The target was thioredoxin from Pseudomonadota.

Target sequence: MISQLTSGNFDMAVRNAPGVHVIRFWAEWCHPCRVMQPMFEQAADELNRLVHFAEVNIDESPALANEFGVMSIPTMVVVRDGKPVARTVGALPKSAITQLAMSHLG

Starting binder sequence: LKEKLDRLNELLEEIFPGQEPVRPMRQYEKVVKEAERNGDGSASREKVEKVKRLVGEAASEEAREYVEEFNRVLGKLVQ

The predicted pose of the binder on its target:
Amino acid sequence: MISQLTSGNFDMAVRNAPGVHVIRFWAEWCHPCRVMQPMFEQAADELNRLVHFAEVNIDESPALANEFGVMSIPTMVVVRDGKPVARTVGALPKSAITQLAMSHLG
Amino acid sequence: LKEKLDRLNELLEEIFPGQEPVRPMRQYEKVVKEAERNGDGSASREKVEKVKRLVGEAASEEAREYVEEFNRVLGKLVQ
């Protein structure tokens, strides 16, 4: 449902994959990330056939966080057909997550 | 110690609502773990001052009063 991304699988799962990918950068110490987690899961369930949802733990994959310039978490990056097309910083409710994802379909 | 940490966490939520800057919060976690390890609840002055600097750099001007109170409470961890 939600792919767990690392430097080892990121190219295959996202960079070289077609479609819309919503990627959340998070860490275990991050309280608003924990608050957001169920909303992200619900959005992934609602859009599972339309949008690929994924996560990066920035403590496990710091190079990925650096590549996307992530300086605050949670941060979501939208990648469409291998190209970053949007980002947002801060926890969002489910409806905002789904609206963000859907705005890049098509 | 628990009362101080609860207060610090409340202040951080006011300083950084809905998001946490990576660098200051990683350093804050190190201070908390040190205080939890020490029997007297203390942390080194060097680590506390680093957190104060990083939080001050990351916080908006609008959070100034919360940052000042955060720094005051955090300073109580220094032995």

All structures and binding changes described here are computational predictions, not experimental observations.

## Mutant 1: E20→A and P21→F

In the binder's loop, E20 lay against target C30 and P32 and formed a backbone hydrogen bond with I73, while P21 only grazed M71 and S72. Per the model, the pair probably did not alter affinity, and the starting design remained the baseline. A20 kept only the backbone bond, F21 rested on S72, and binder V22 lost contact with I73. Gains and losses may have cancelled.

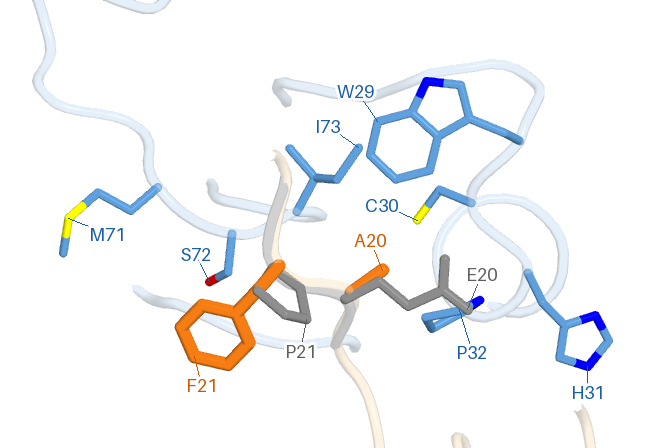
E20→A and P21→F near target C30, P32 and S72, with old side chains gray, new ones orange and target residues blue. The close-ups each come from a single predicted structure, whose polar contacts are dashed; the text goes by what most predictions agree on, which may be fewer bonds.

## Mutant 2: E20→D

This change shortened the acidic side chain lying against target C30 and P32. It made for a better predicted binder and became the baseline. D20 kept the earlier contacts and added a hydrogen bond from its backbone to target S72, suggesting that the loop settled more favorably.

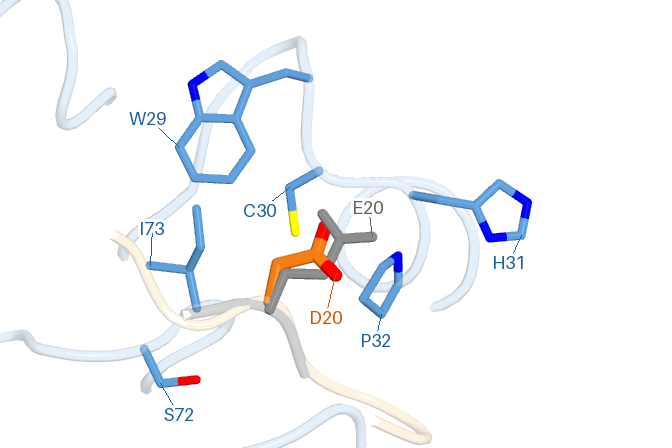
E20→D with target C30, P32, S72 and I73.

## Mutant 3: V22→E and E29→S

In the binder's second helix, V22 touched target I58, M71 and S72 and bonded to the M71 backbone, while binder E29 leaned on target W29. Introducing both changes decreased predicted affinity. E22 kept the backbone bond and I58 but traded its M71 and S72 packing for W29, which S29 hardly reached. Placing a charge in a largely nonpolar patch and shortening residue 29 could each have contributed.

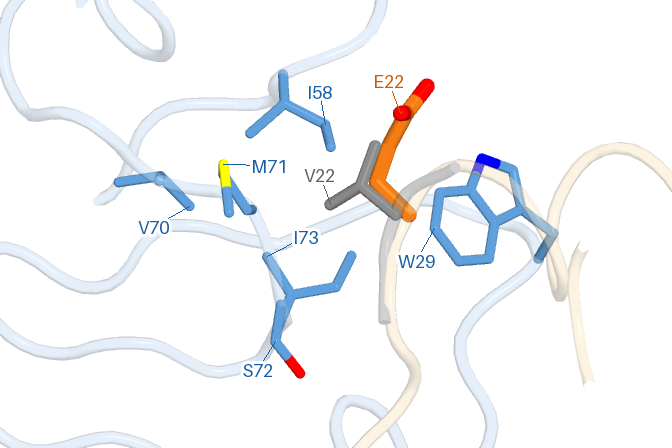
V22→E with target W29, I58, M71 and S72.

## Mutant 4: Q19→V and V22→D

Binder loop residue Q19 hydrogen-bonded to target S72, and V22 sat against I58, M71 and S72. Per the model, the pair probably lowered affinity sharply. No reliable bound arrangement emerged. Aspartate is costly to bury and plausibly suited the valine's site poorly, although Q19→V may have shared the blame.

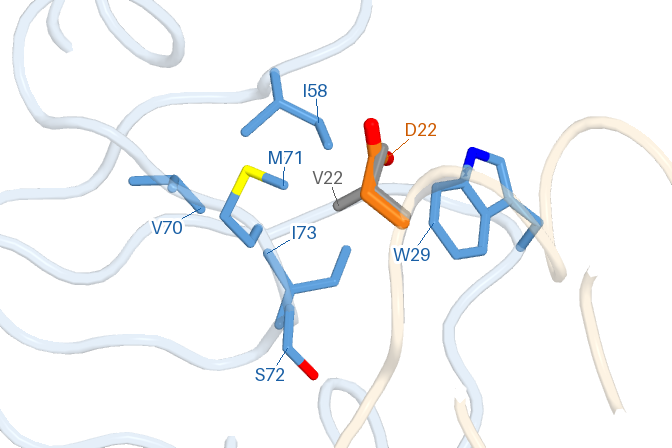
V22→D, laid onto the baseline's pose, with target I58, M71 and S72.

## Mutant 5: G18→N and D20→P

In the binder's loop, G18 bonded backbone to backbone with target A91, and D20 contacted C30, P32, S72 and I73. The changes made for a worse predicted binder. N18 lost the A91 bond. P20 kept the I73 bond and added W29 packing but, lacking an amide hydrogen, could not donate to S72. Binder Q19 also lost its S72 bond. These losses apparently outweighed new contacts elsewhere with target H31, I58 and V89.

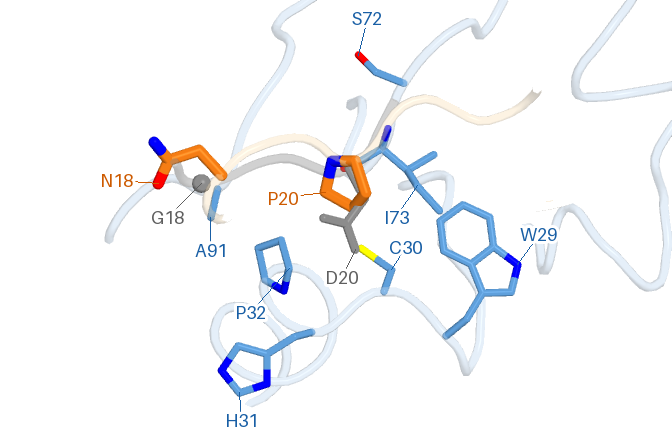
G18→N and D20→P with target P32, S72, I73 and A91.

## Mutant 6: Q19→T and R26→H

Binder Q19 bonded to target S72, while R26, in the second helix, lay against W29 and formed a salt bridge with D59. Introducing the pair decreased computed affinity. T19 bonded to the I73 backbone instead, H26 scarcely reached D59, and binder D20 lost its S72 bond. Weaker contact with D59, a shifted loop or both may have been responsible.

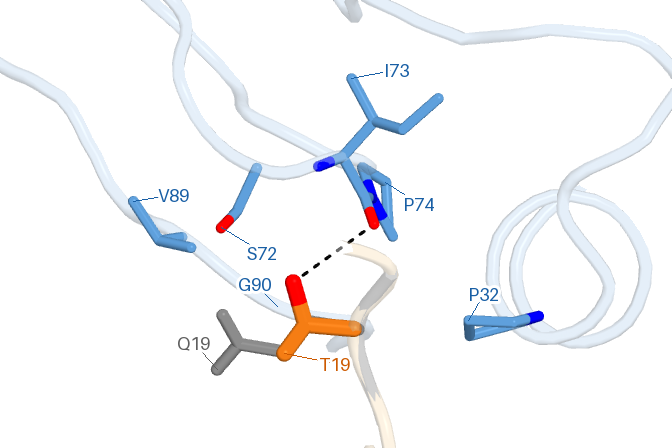
Q19→T with target S72, I73 and P74.

## Mutant 7: P21→E

P21, just before the binder's second helix, made only glancing contact with target M71 and S72. Per the model, this change probably lowered affinity greatly. The complex could not be placed with confidence. So little contact does not explain the loss; since phenylalanine was tolerated in mutant 1, a charged group may have been unwelcome here.

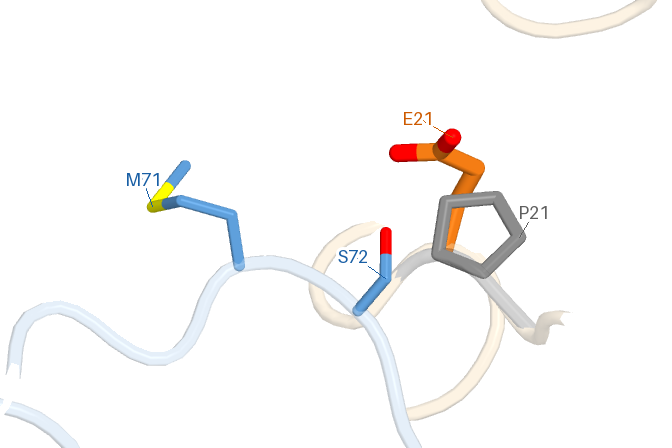
P21→E with target M71 and S72.

## Mutant 8: D20→P and E29→D

Binder D20 touched target C30 and P32 and bonded through its backbone to S72 and I73, while binder E29 rested on target W29. The combination made for a much worse predicted binder, with no dependable binding geometry. Proline again removed a backbone donor, and the shorter aspartate may have reached the tryptophan poorly, but neither change was tested alone.

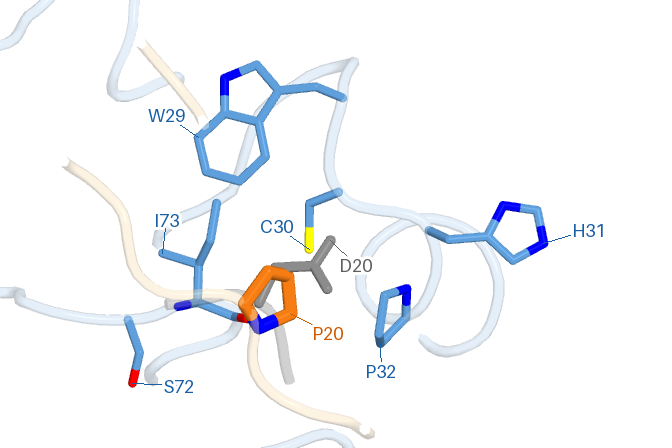
D20→P with target C30, P32, S72 and I73.

## Mutant 9: K47→N

K47, in the binder's third helix, had no persistent contact with the target. Introducing asparagine left predicted affinity essentially unchanged, and mutant 2 remained the baseline. N47 also stayed clear of the interface, which likely explains the neutral result.

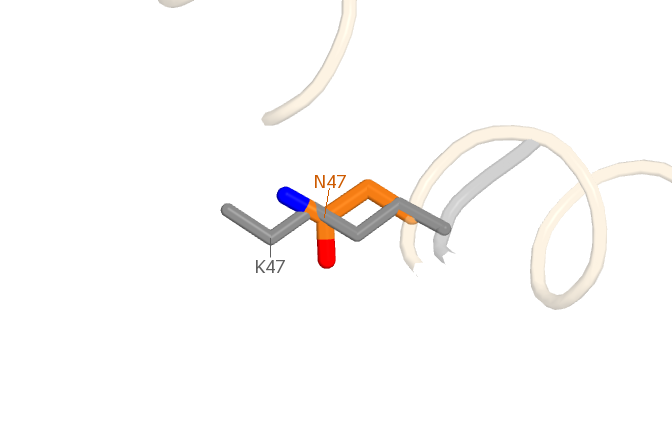
K47→N, with no target residue close enough to be drawn.

## Mutant 10: Q19→H and E29→Q

Binder Q19 bonded to target S72, and binder E29 lay against target W29. Per the model, the pair probably boosted affinity substantially, and it became the baseline. Both new residues preserved those contacts, and binder R26 gained a hydrogen bond to the target's I58 backbone. Glutamine kept glutamate's reach without its charge, possibly freeing R26 to engage the target, though the contribution of H19 could not be separated.

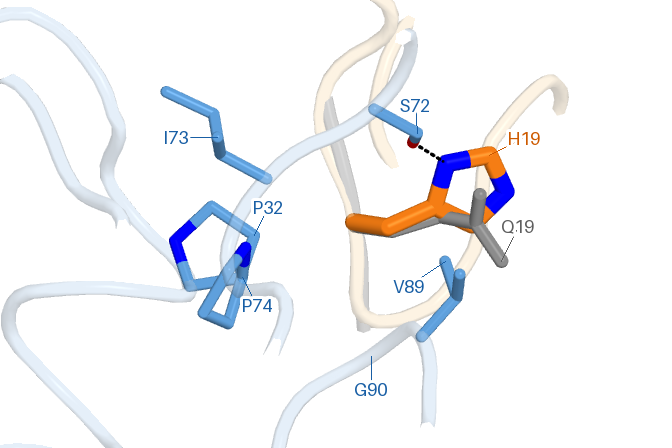
Q19→H with target S72, I73 and V89.

## Mutant 11: H19→S and D20→Y

In this baseline, binder H19 bonded to target S72. D20 touched W29, C30 and P32 and hydrogen-bonded with H31, S72 and I73. The changes made for a better predicted binder and were carried forward. S19 only brushed the target. Y20 kept just the I73 bond but lay across W29, C30, H31 and P32, while binder R26 shifted its packing from W29 to I58. Aromatic coverage of this ring-rich patch may have outweighed the lost hydrogen bonds.

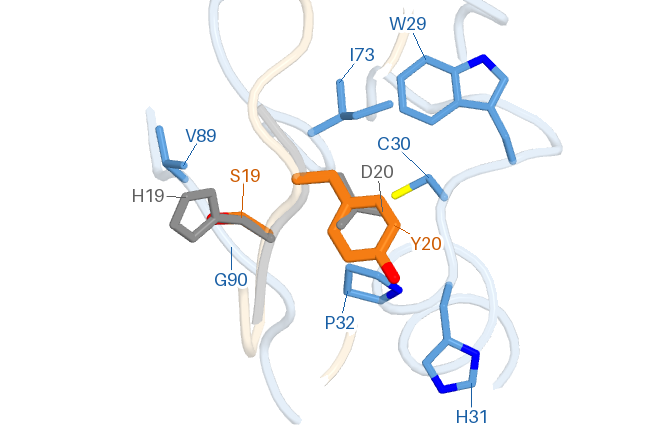
H19→S and D20→Y with target W29, C30, H31, P32 and I73.

## Mutant 12: E13→Q

E13, in the binder's first helix, rested against target H31. Introducing glutamine left modelled affinity about the same, and the change was not kept. Q13 made the same contact, suggesting that it did not depend on charge.

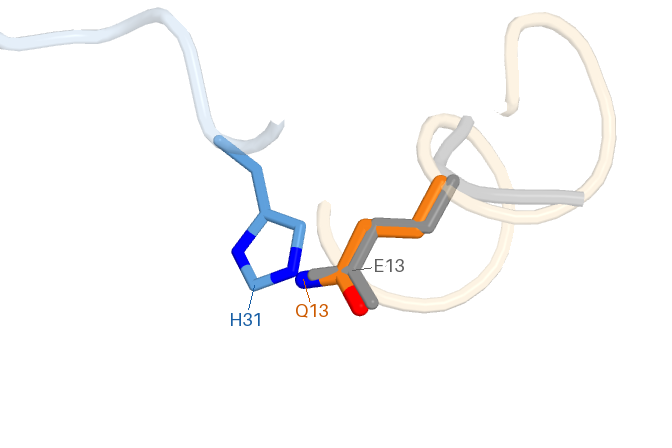
E13→Q with target H31.

## Mutant 13: E13→D and R26→H

Binder E13 touched target H31, while R26 lay against I58, bonded to its backbone and formed the D59 salt bridge. Per the model, the pair probably did not alter affinity, and the baseline stood. D13 added a hydrogen bond to H31. H26 lost I58 but met W29 and, unlike in mutant 6, hydrogen-bonded to D59. These new contacts may have compensated for the arginine's.

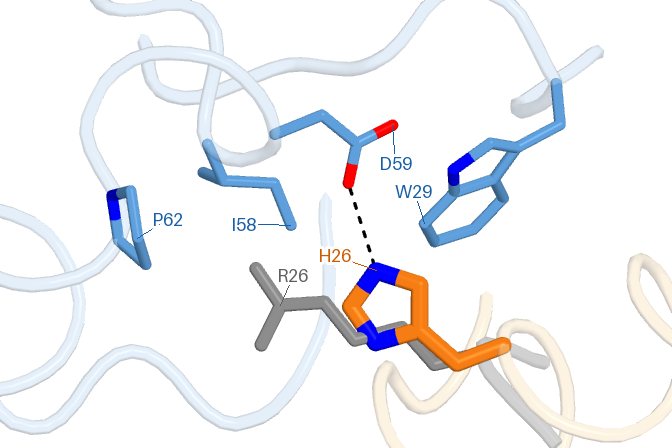
R26→H with target W29, I58 and D59.

## Mutant 14: P21→N and V22→T

Binder P21 skimmed target M71 and S72, and V22 nestled against I58, M71, S72 and I73. The pair made for a far worse predicted binder. Yet T22 kept every contact and added a hydrogen bond to the M71 backbone, and N21 bonded to S72. The contacts thus did not explain the loss, which may reflect a looser loop or the cost of burying polar groups.

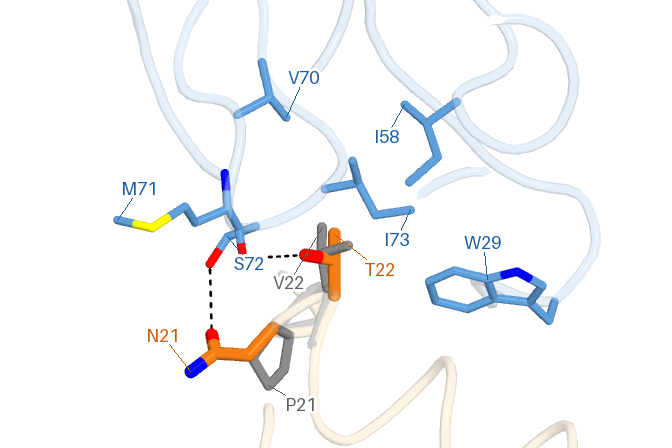
P21→N and V22→T with target I58, M71, S72 and I73.

## Mutant 15: Q29→Y

Binder Q29, in the second helix, lay against target W29. Introducing tyrosine decreased predicted affinity. Y29 kept that contact and bonded to the tryptophan's backbone, but binder R26 lost its packing against I58. The bulky ring may have disturbed the neighboring arginine.

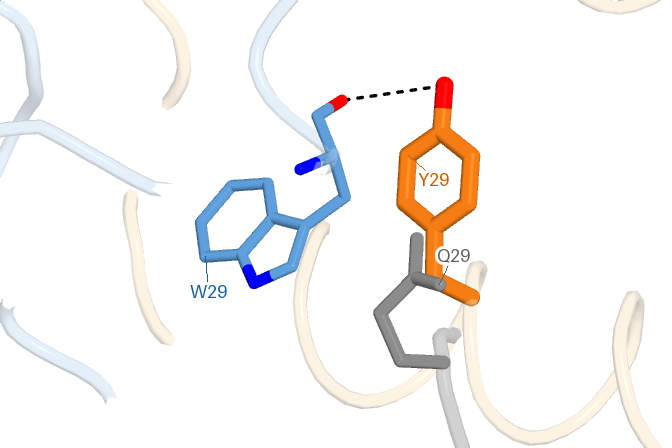
Binder Q29→Y with target W29.

## Mutant 16: G18→A

Binder G18 bonded through its backbone to target A91. Per the model, alanine probably left affinity unaltered, and it was not retained. A18 preserved the bond, unlike N18 in mutant 5, suggesting room for a small side chain.

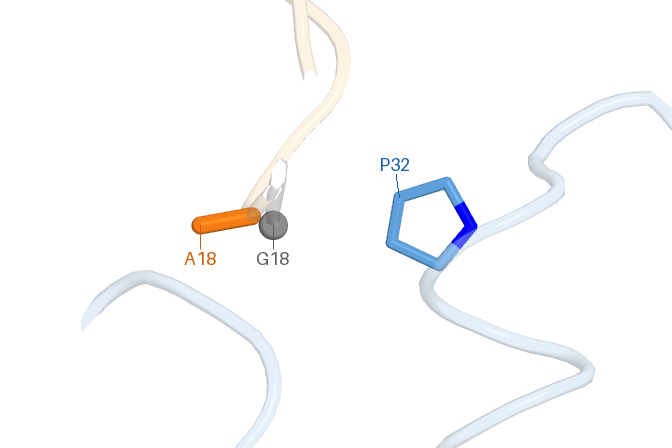
G18→A with target P32.

## Mutant 17: E13→P and Y20→W

Binder E13 touched target H31, and Y20 covered W29 through P32 while bonding to the I73 backbone. The changes made for a worse predicted binder. The contacts persisted and offered no explanation. Proline may have strained the first helix, or tryptophan may have fitted less well than tyrosine.

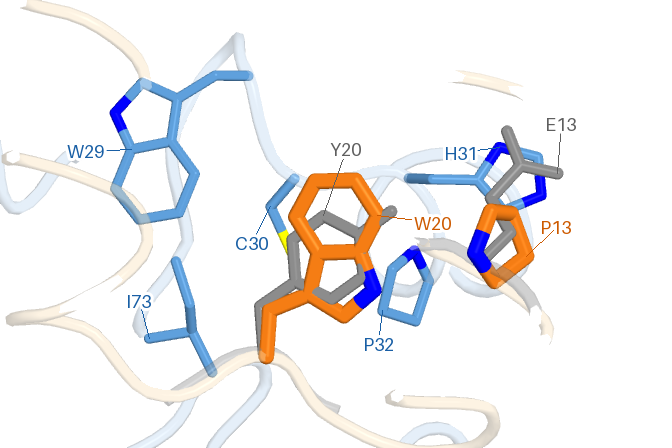
E13→P and Y20→W with target W29, C30, H31 and P32.

## What the predictions favored

The best design was mutant 11, which differed from the start by Q19→S, E20→Y and E29→Q. It was predicted to bind far better, with a confidently modelled interface.

Final binder sequence: LKEKLDRLNELLEEIFPGSYPVRPMRQYQKVVKEAERNGDGSASREKVEKVKRLVGEAASEEAREYVEEFNRVLGKLVQ

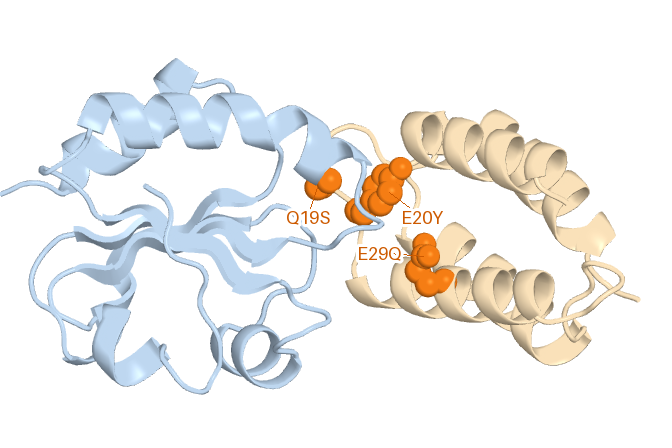
The final complex, with the target pale blue, the binder pale orange and side chains differing from the start as orange spheres.

The predictions favored a binder whose backbone at positions 18, 20 and 22 hydrogen-bonded with target A91, I73 and M71, respectively. Around these anchors they favored glycine or alanine at 18, tyrosine at 20 over target W29 through P32, and nonpolar valine at 22 against I58 and M71 through I73. Binder M25 and the long, neutral Q29 rested on target W29, while R26 engaged I58 and D59, although histidine there was tolerated in one pairing. Binder position 13, beside target H31, accepted glutamate or glutamine, and the best design had no S72 bond from position 19.

The predictions disfavored glutamate at binder position 21 and tyrosine at 29. With less certainty, because the changes came in pairs, they also disfavored proline at 13 or 20, asparagine at 18 or 21, polar or acidic residues at 22, and short side chains at 29. Extra hydrogen bonds alone did not ensure better predicted binding.